# Reading a minibinder interface against a GGDEF domain protein

The starting design is a 65-residue minibinder with three helices, set against a GGDEF domain-containing protein from Myxococcia. The target sequence may be just one domain of that protein.

Target: MFDADDLLDLHPRRKFEQMLVTRCAAGDPFALMLVNLDHFKTVAAQHGANVADLLLFEVTARLRQRLSPRNVIMRCGDSQFAVLVPCLEDIENATQLASSLIERVEASMTVSGIRFRLTASVGISLFPRHGKDWKALLLSADTAAYDARTQGRGRISVSIPTVR

Starting design: SDEELLRRAMEYAEKEGALGLRELGITMEEYRAAFERHRDRVRALLRQGYPDGAEFDFVVYNLRQ

This is the structural model for those sequences.
Amino acid sequence: MFDADDLLDLHPRRKFEQMLVTRCAAGDPFALMLVNLDHFKTVAAQHGANVADLLLFEVTARLRQRLSPRNVIMRCGDSQFAVLVPCLEDIENATQLASSLIERVEASMTVSGIRFRLTASVGISLFPRHGKDWKALLLSADTAAYDARTQGRGRISVSIPTVR
Amino acid sequence: SDEELLRRAMEYAEKEGALGLRELGITMEEYRAAFERHRDRVRALLRQGYPDGAEFDFVVYNLRQ
């Protein structure tokens, strides 16, 4: 049995994790944002892999338009994106940026002649406020994204974990 | 022209994208190889008029493809 560690979580994901390790070691503040596309598995099943890939690309383009070239955007799963924003440690500014990202992702889009309205949830973790290592930061952001989705914030869902 | 669009896209990676690639541990050689493998898709994306950098993220996502 081969390819158990298949292409989905291989080279780019490992590189993003290593970048987080390096940034935590450097000590400078940053924000990690996890953007989850709600119910995307259902959308992919209904419309097929080609349409799903085009939708993911459209989402990527919308994220990049709101972000600077210095911000790293990485797809971390079938429908999850990780965004790293250096020098962002203010909760209000991080929340405003995340809300702007959601707004662009949730705006109507047309792919292959079909109109879509995706919804997204964003979880934010701030280094070092919400964790001192990369695993803690990812867990905090992932938990926040889950909480945001389950608390039902309409078309825009953003959450920041409680400071500890 | 298409060739100028592709040249500017590679310049974007060399200038604007270089810090991100370095932070991800991706060499410019790896990026350029992936850019060439996906040349047709990159050209199509550039013709659609997406904001600068959309093709850069596509290439990074498909670095090993």

The binder's first helix and the following loop lie against target K15, M19, V72 and M74. Its second and third helices gather around target F57. Salt bridges join binder E23 to target R23 and binder D57 to target R64.

All structures and binding outcomes here are computational estimates, with no measurement behind them. Each variant is made from the current lead, initially the starting design, and compared with it.

1. Binder P51 sits in a loop against target Q65, so what does P51L do? The modelled interaction gets weaker, and the swap is dropped. The variant has no reliable placement on the target. Proline restricts the backbone, so it may help shape the turn into helix 3.

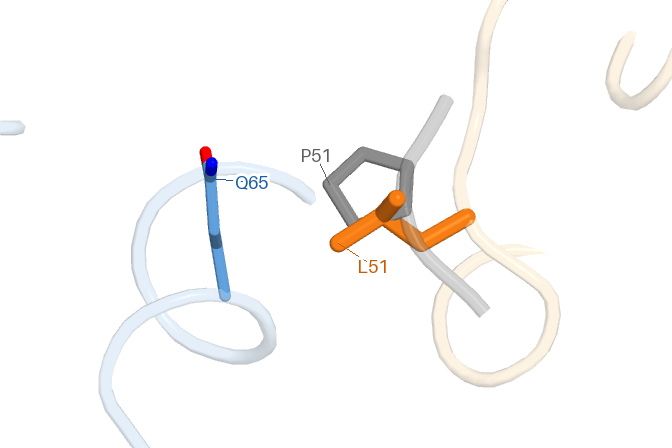
P51L laid onto the earlier pose near target Q65, with the old side chain gray, the new one orange and the target blue. Only one of the repeated predictions is pictured each time, with dashes for its possible hydrogen bonds; the text goes by what most predictions agree on, which may be fewer bonds.

2. The binder's own Q65, its last residue, makes no steady target contact. Does Q65E matter? It is predicted to be harmful, and glutamine stays. The binding arrangement becomes uncertain, and no lost contact explains why.

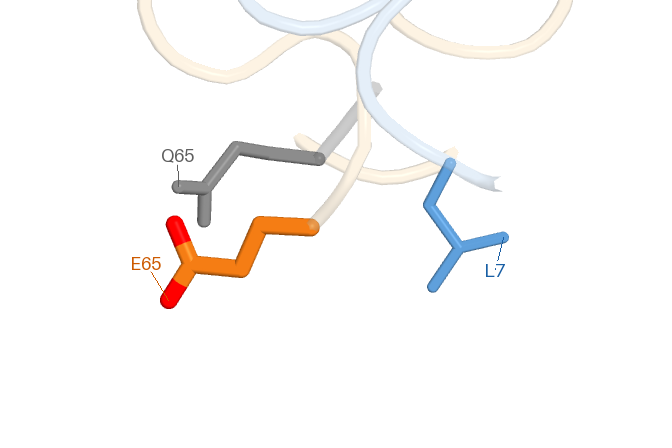
Binder Q65E with target L7.

3. Binder loop residue Y50 rests on target F57 and A61 and hydrogen-bonds to target E58. What happens when Y50F removes its hydroxyl? The swap is expected to hurt and is not kept. No dependable pose emerges, but phenylalanine cannot make that hydrogen bond, which suggests that the ring alone is not enough.

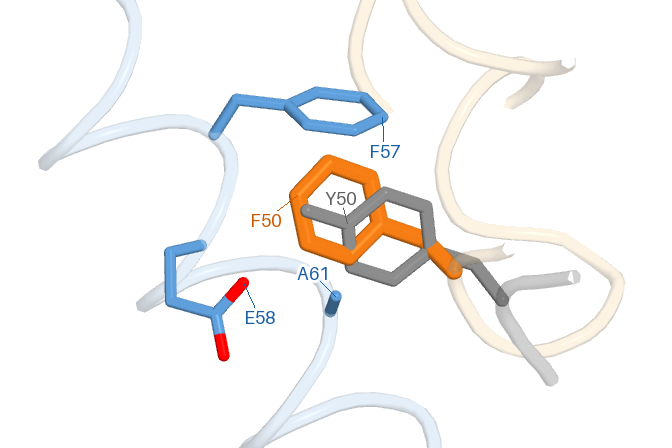
Binder Y50F with target F57, E58 and A61.

4. How does I26Q fare, in the loop where the binder's isoleucine leans on target K15? It is computed to be unfavorable, so I26 remains. The new contacts are uncertain. Lysine has a long hydrocarbon stem beneath its charge, and isoleucine probably covers it better than polar glutamine does.

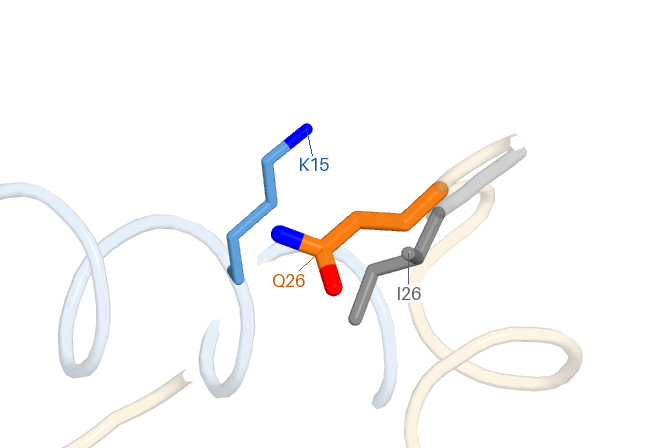
Binder I26Q beside target K15.

5. Binder L24, on helix 1, nestles among target K15, M19, V72 and M74. What comes of L24Y? It is predicted to weaken binding and is set aside. The variant cannot be placed with confidence, perhaps because a long, rigid ring with a polar tip fits this largely nonpolar patch poorly.

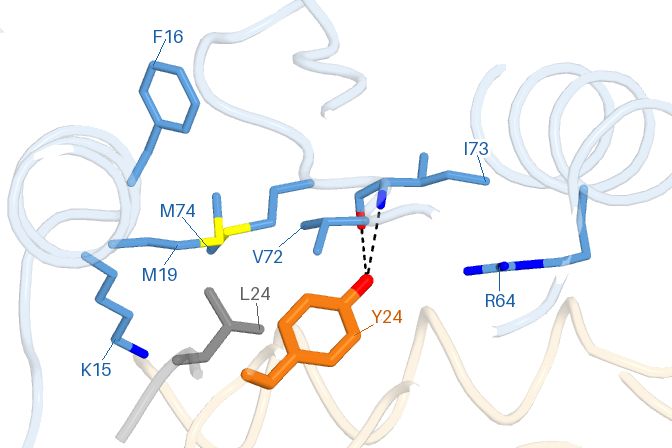
Binder L24Y among target K15, F16, M19, R64, V72, I73 and M74.

6. On helix 2, binder L45 touches target F57. What if L45K puts a lysine there? The modelled interaction weakens, leaving the current lead unchanged. There is no trustworthy pose to inspect, but a charge may be costly where a nonpolar side chain covered the target's ring.

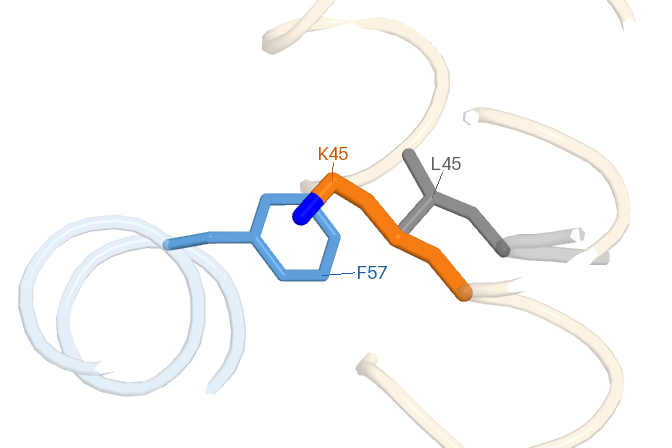
Binder L45K laid onto the earlier pose beside target F57.

7. Binder G20 on helix 1 only grazes target V72, while binder Y61 on helix 3 lies against target R75. What does G20V/Y61M bring? The modelled interaction gets much stronger, and this variant becomes the current lead. V20 meets target R70 and V72, and M61 reaches target T60, I73, M74 and F81. Valine plausibly fills a gap, while flexible methionine settles where a ring could not. Since the swaps come together, neither can take the credit alone.

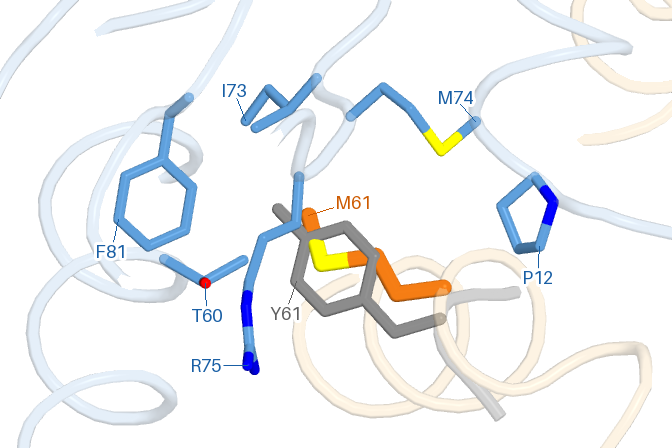
Binder Y61M with target P12, T60, I73, M74, R75 and F81.

8. Back at binder L45 and its contact with target F57, how does L45F do? It is predicted to be helpful and joins the current lead. F45 keeps the same partner, while binder L24, Y50 and M61 add packing against target F16, E58 and R75, respectively. Taken with the lysine result, this suggests that the target's ring prefers a broad nonpolar neighbor.

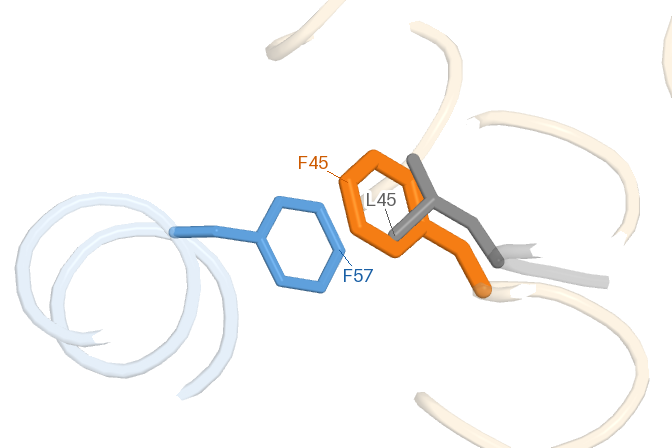
Binder L45F beside target F57.

9. Binder E16 on helix 1 touches target P69, and binder Y50 contacts target F57, E58 and A61. What follows from E16R/Y50E? The pair is computed to be highly unfavorable and is discarded, with no reliable pose. Glutamate at 50 removes the ring and its hydroxyl and may repel target E58, though the share due to E16R is unknown.

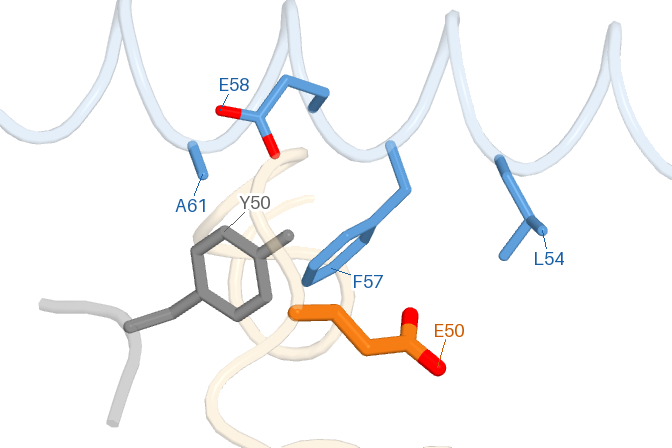
Binder Y50E laid onto the earlier pose with target L54, F57, E58 and A61.

10. Binder L24 now touches target F16 as well as K15, M19, V72 and M74. How does this patch take L24W? The swap is expected to hurt badly, and leucine stays. As with tyrosine, the binder's placement is uncertain. Both results point to a space that suits leucine but is too tight for a large aromatic group.

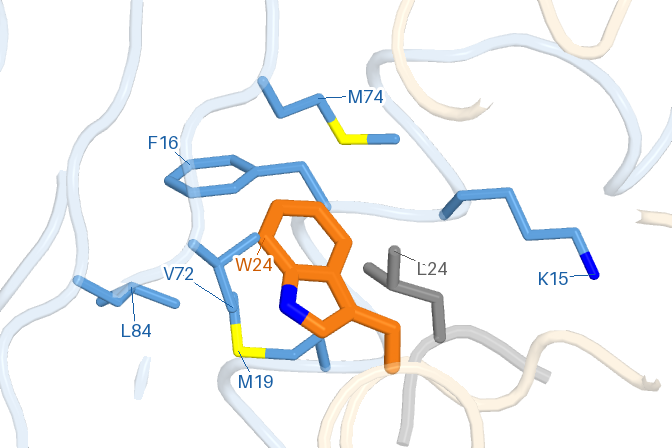
Binder L24W among target K15, F16, M19, V72, M74 and L84.

11. On helix 3, binder A54 sits against target F57 and A61. What is the effect of A54L? It is predicted to weaken binding greatly and is not carried forward. The leucine touches target A61 and R64 but not F57. Elsewhere, binder Q48 and V60 gain contact with target L54 and M74, and binder N62 hydrogen-bonds to target R75, while binder L24, P51 and D57 lose target F16, Q65 and T60, respectively. The added bulk seems to shift the binder into a poorer fit.

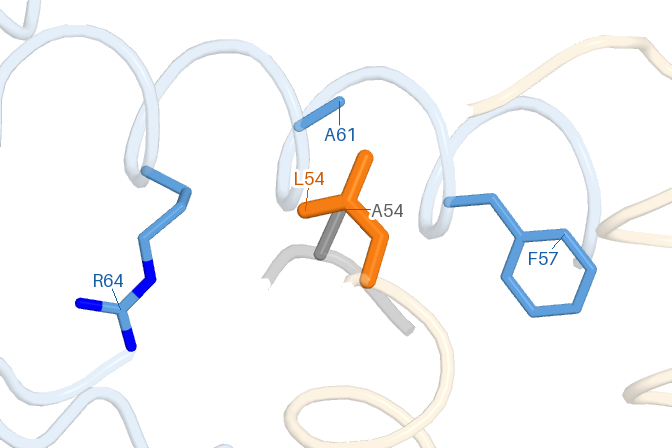
Binder A54L with target F57, A61 and R64.

12. What about A54I, which gives the same site beside target F57 and A61 a differently branched side chain? The modelled interaction gets weaker, though less so than with leucine, and alanine is retained. Isoleucine keeps both partners and adds target T60, but binder L24 and Y50 lose their packing against target F16 and E58. A small residue probably lets the surrounding surfaces sit closer.

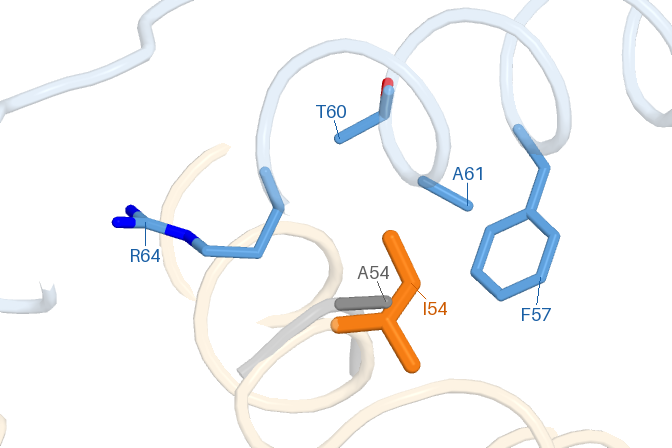
Binder A54I with target F57, T60, A61 and R64.

13. Binder F58, also on helix 3, is another partner of target F57. Does F58H change things? It is predicted to be very harmful, so the current lead stands. Histidine still touches F57, and the contacts alone do not explain the drop. Its smaller, more polar ring may make a poorer hydrophobic partner.

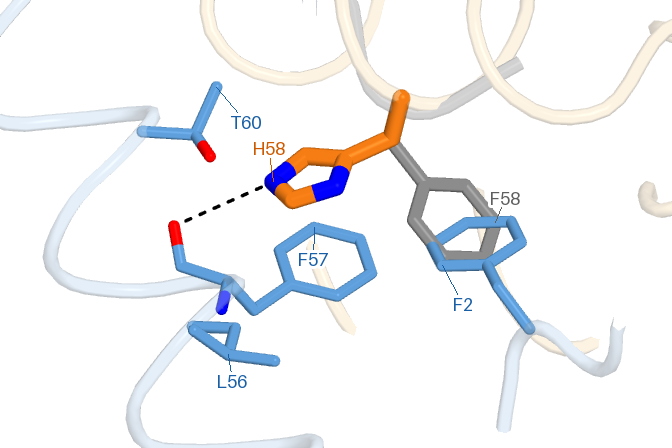
Binder F58H with target F2, L56, F57 and T60.

14. Binder M61 lies among target T60, I73, M74, R75 and F81. Where does M61F lead? The modelled interaction becomes far weaker, and methionine is kept. No convincing pose is found. Phenylalanine is also nonpolar, so shape is the likelier problem, a reading consistent with the earlier gain when tyrosine left this position.

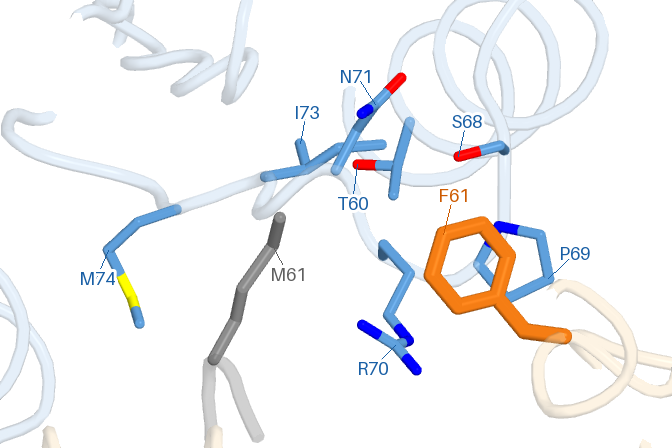
Binder M61F laid onto the earlier pose with target T60, S68, P69, R70, N71, I73 and M74.

15. Near the binder's end, its R64 rests on target L10 and H11. What does reversing the charge with R64D do? The swap is computed to be strongly unfavorable and is left out. Its contacts cannot be assigned reliably. Aspartate may be too short to reach the same surface, and its charge could also play a part.

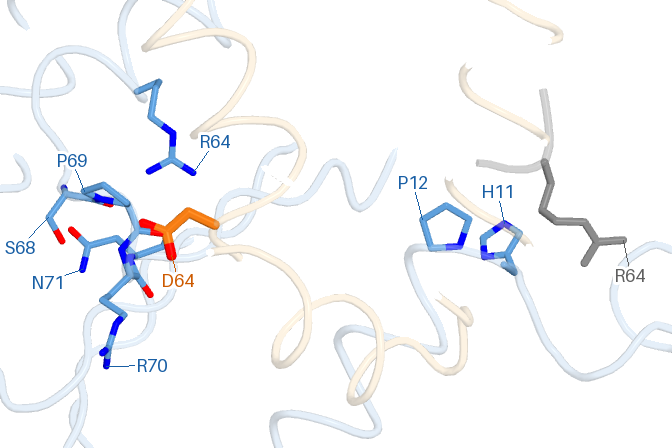
Binder R64D laid onto the earlier pose with target H11, P12, R64 and S68 through N71.

16. Binder E23 on helix 1 touches target M19 and pairs with target R23, while binder V60 on helix 3 brushes target P12 and M74. How does E23R/V60E turn out? It is expected to hurt severely, and neither swap is adopted. The pose is uncertain. Arginine would replace a salt bridge with like charges, and glutamate would bring charge to a nonpolar spot, so either or both could be responsible.

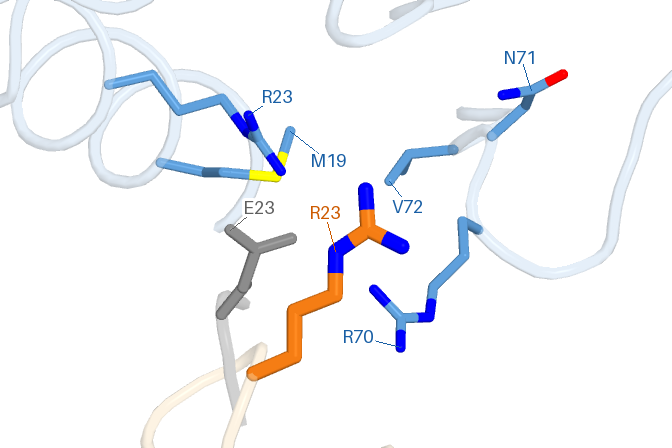
Binder E23R laid onto the earlier pose with target M19, R23, R70, N71 and V72.

17. Binder E55, on helix 3, has no lasting contact with the target. What does E55V do? It is predicted to strengthen binding and enters the current lead. Valine has no steady target partner either. Binder V60 gains packing against target M74, while binder L19, L24 and P51 lose target R70, F16 and Q65, respectively. These shifts do not clearly explain the gain, which may arise within the binder itself.

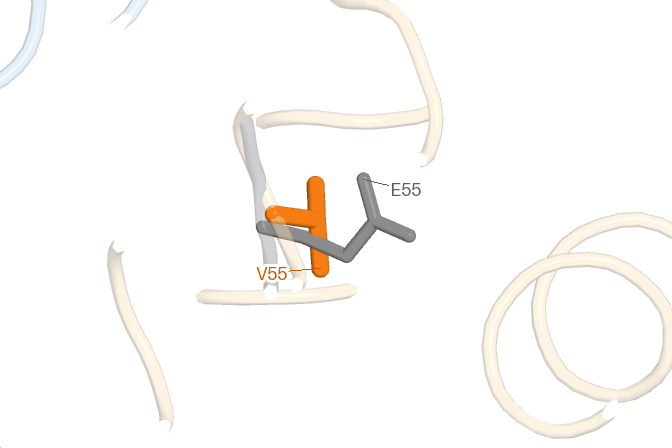
Binder E55V, with no target residue close enough to be drawn.

The best design overall carries G20V/L45F/E55V/Y61M. Its interface is confidently modelled, and its predicted binding is far stronger than that of the start.

Final design: SDEELLRRAMEYAEKEGALVLRELGITMEEYRAAFERHRDRVRAFLRQGYPDGAVFDFVVMNLRQ

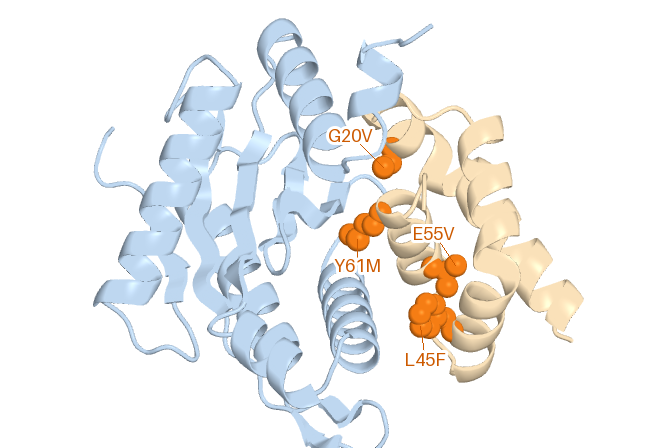
The whole final complex, with the target pale blue, the binder pale orange and the side chains that differ from the start as orange spheres.

The predictions favor a binder that covers two largely nonpolar patches with side chains of fitting size. Around target F57 and A61, they favor phenylalanine at binder positions 45 and 58, a small alanine at 54, and a tyrosine at 50 that can hydrogen-bond to target E58. Along the target strand from V72 to R75, they favor leucine at binder position 24 and the combination of valine at 20 with flexible methionine at 61.

Around these patches, the favored design keeps the salt bridges from binder E23 and D57, although D57 is never varied and E23 changes only in a pair. It also keeps binder I26 against target K15, along with binder P51, R64 and Q65, and it prefers valine to glutamate at binder position 55. The predictions argue against large rings at binder positions 24 and 61, extra bulk at 54, loss of the hydroxyl at 50, polar or charged replacements at 26, 45 and 58, and acidic residues at the binder's C-terminal end.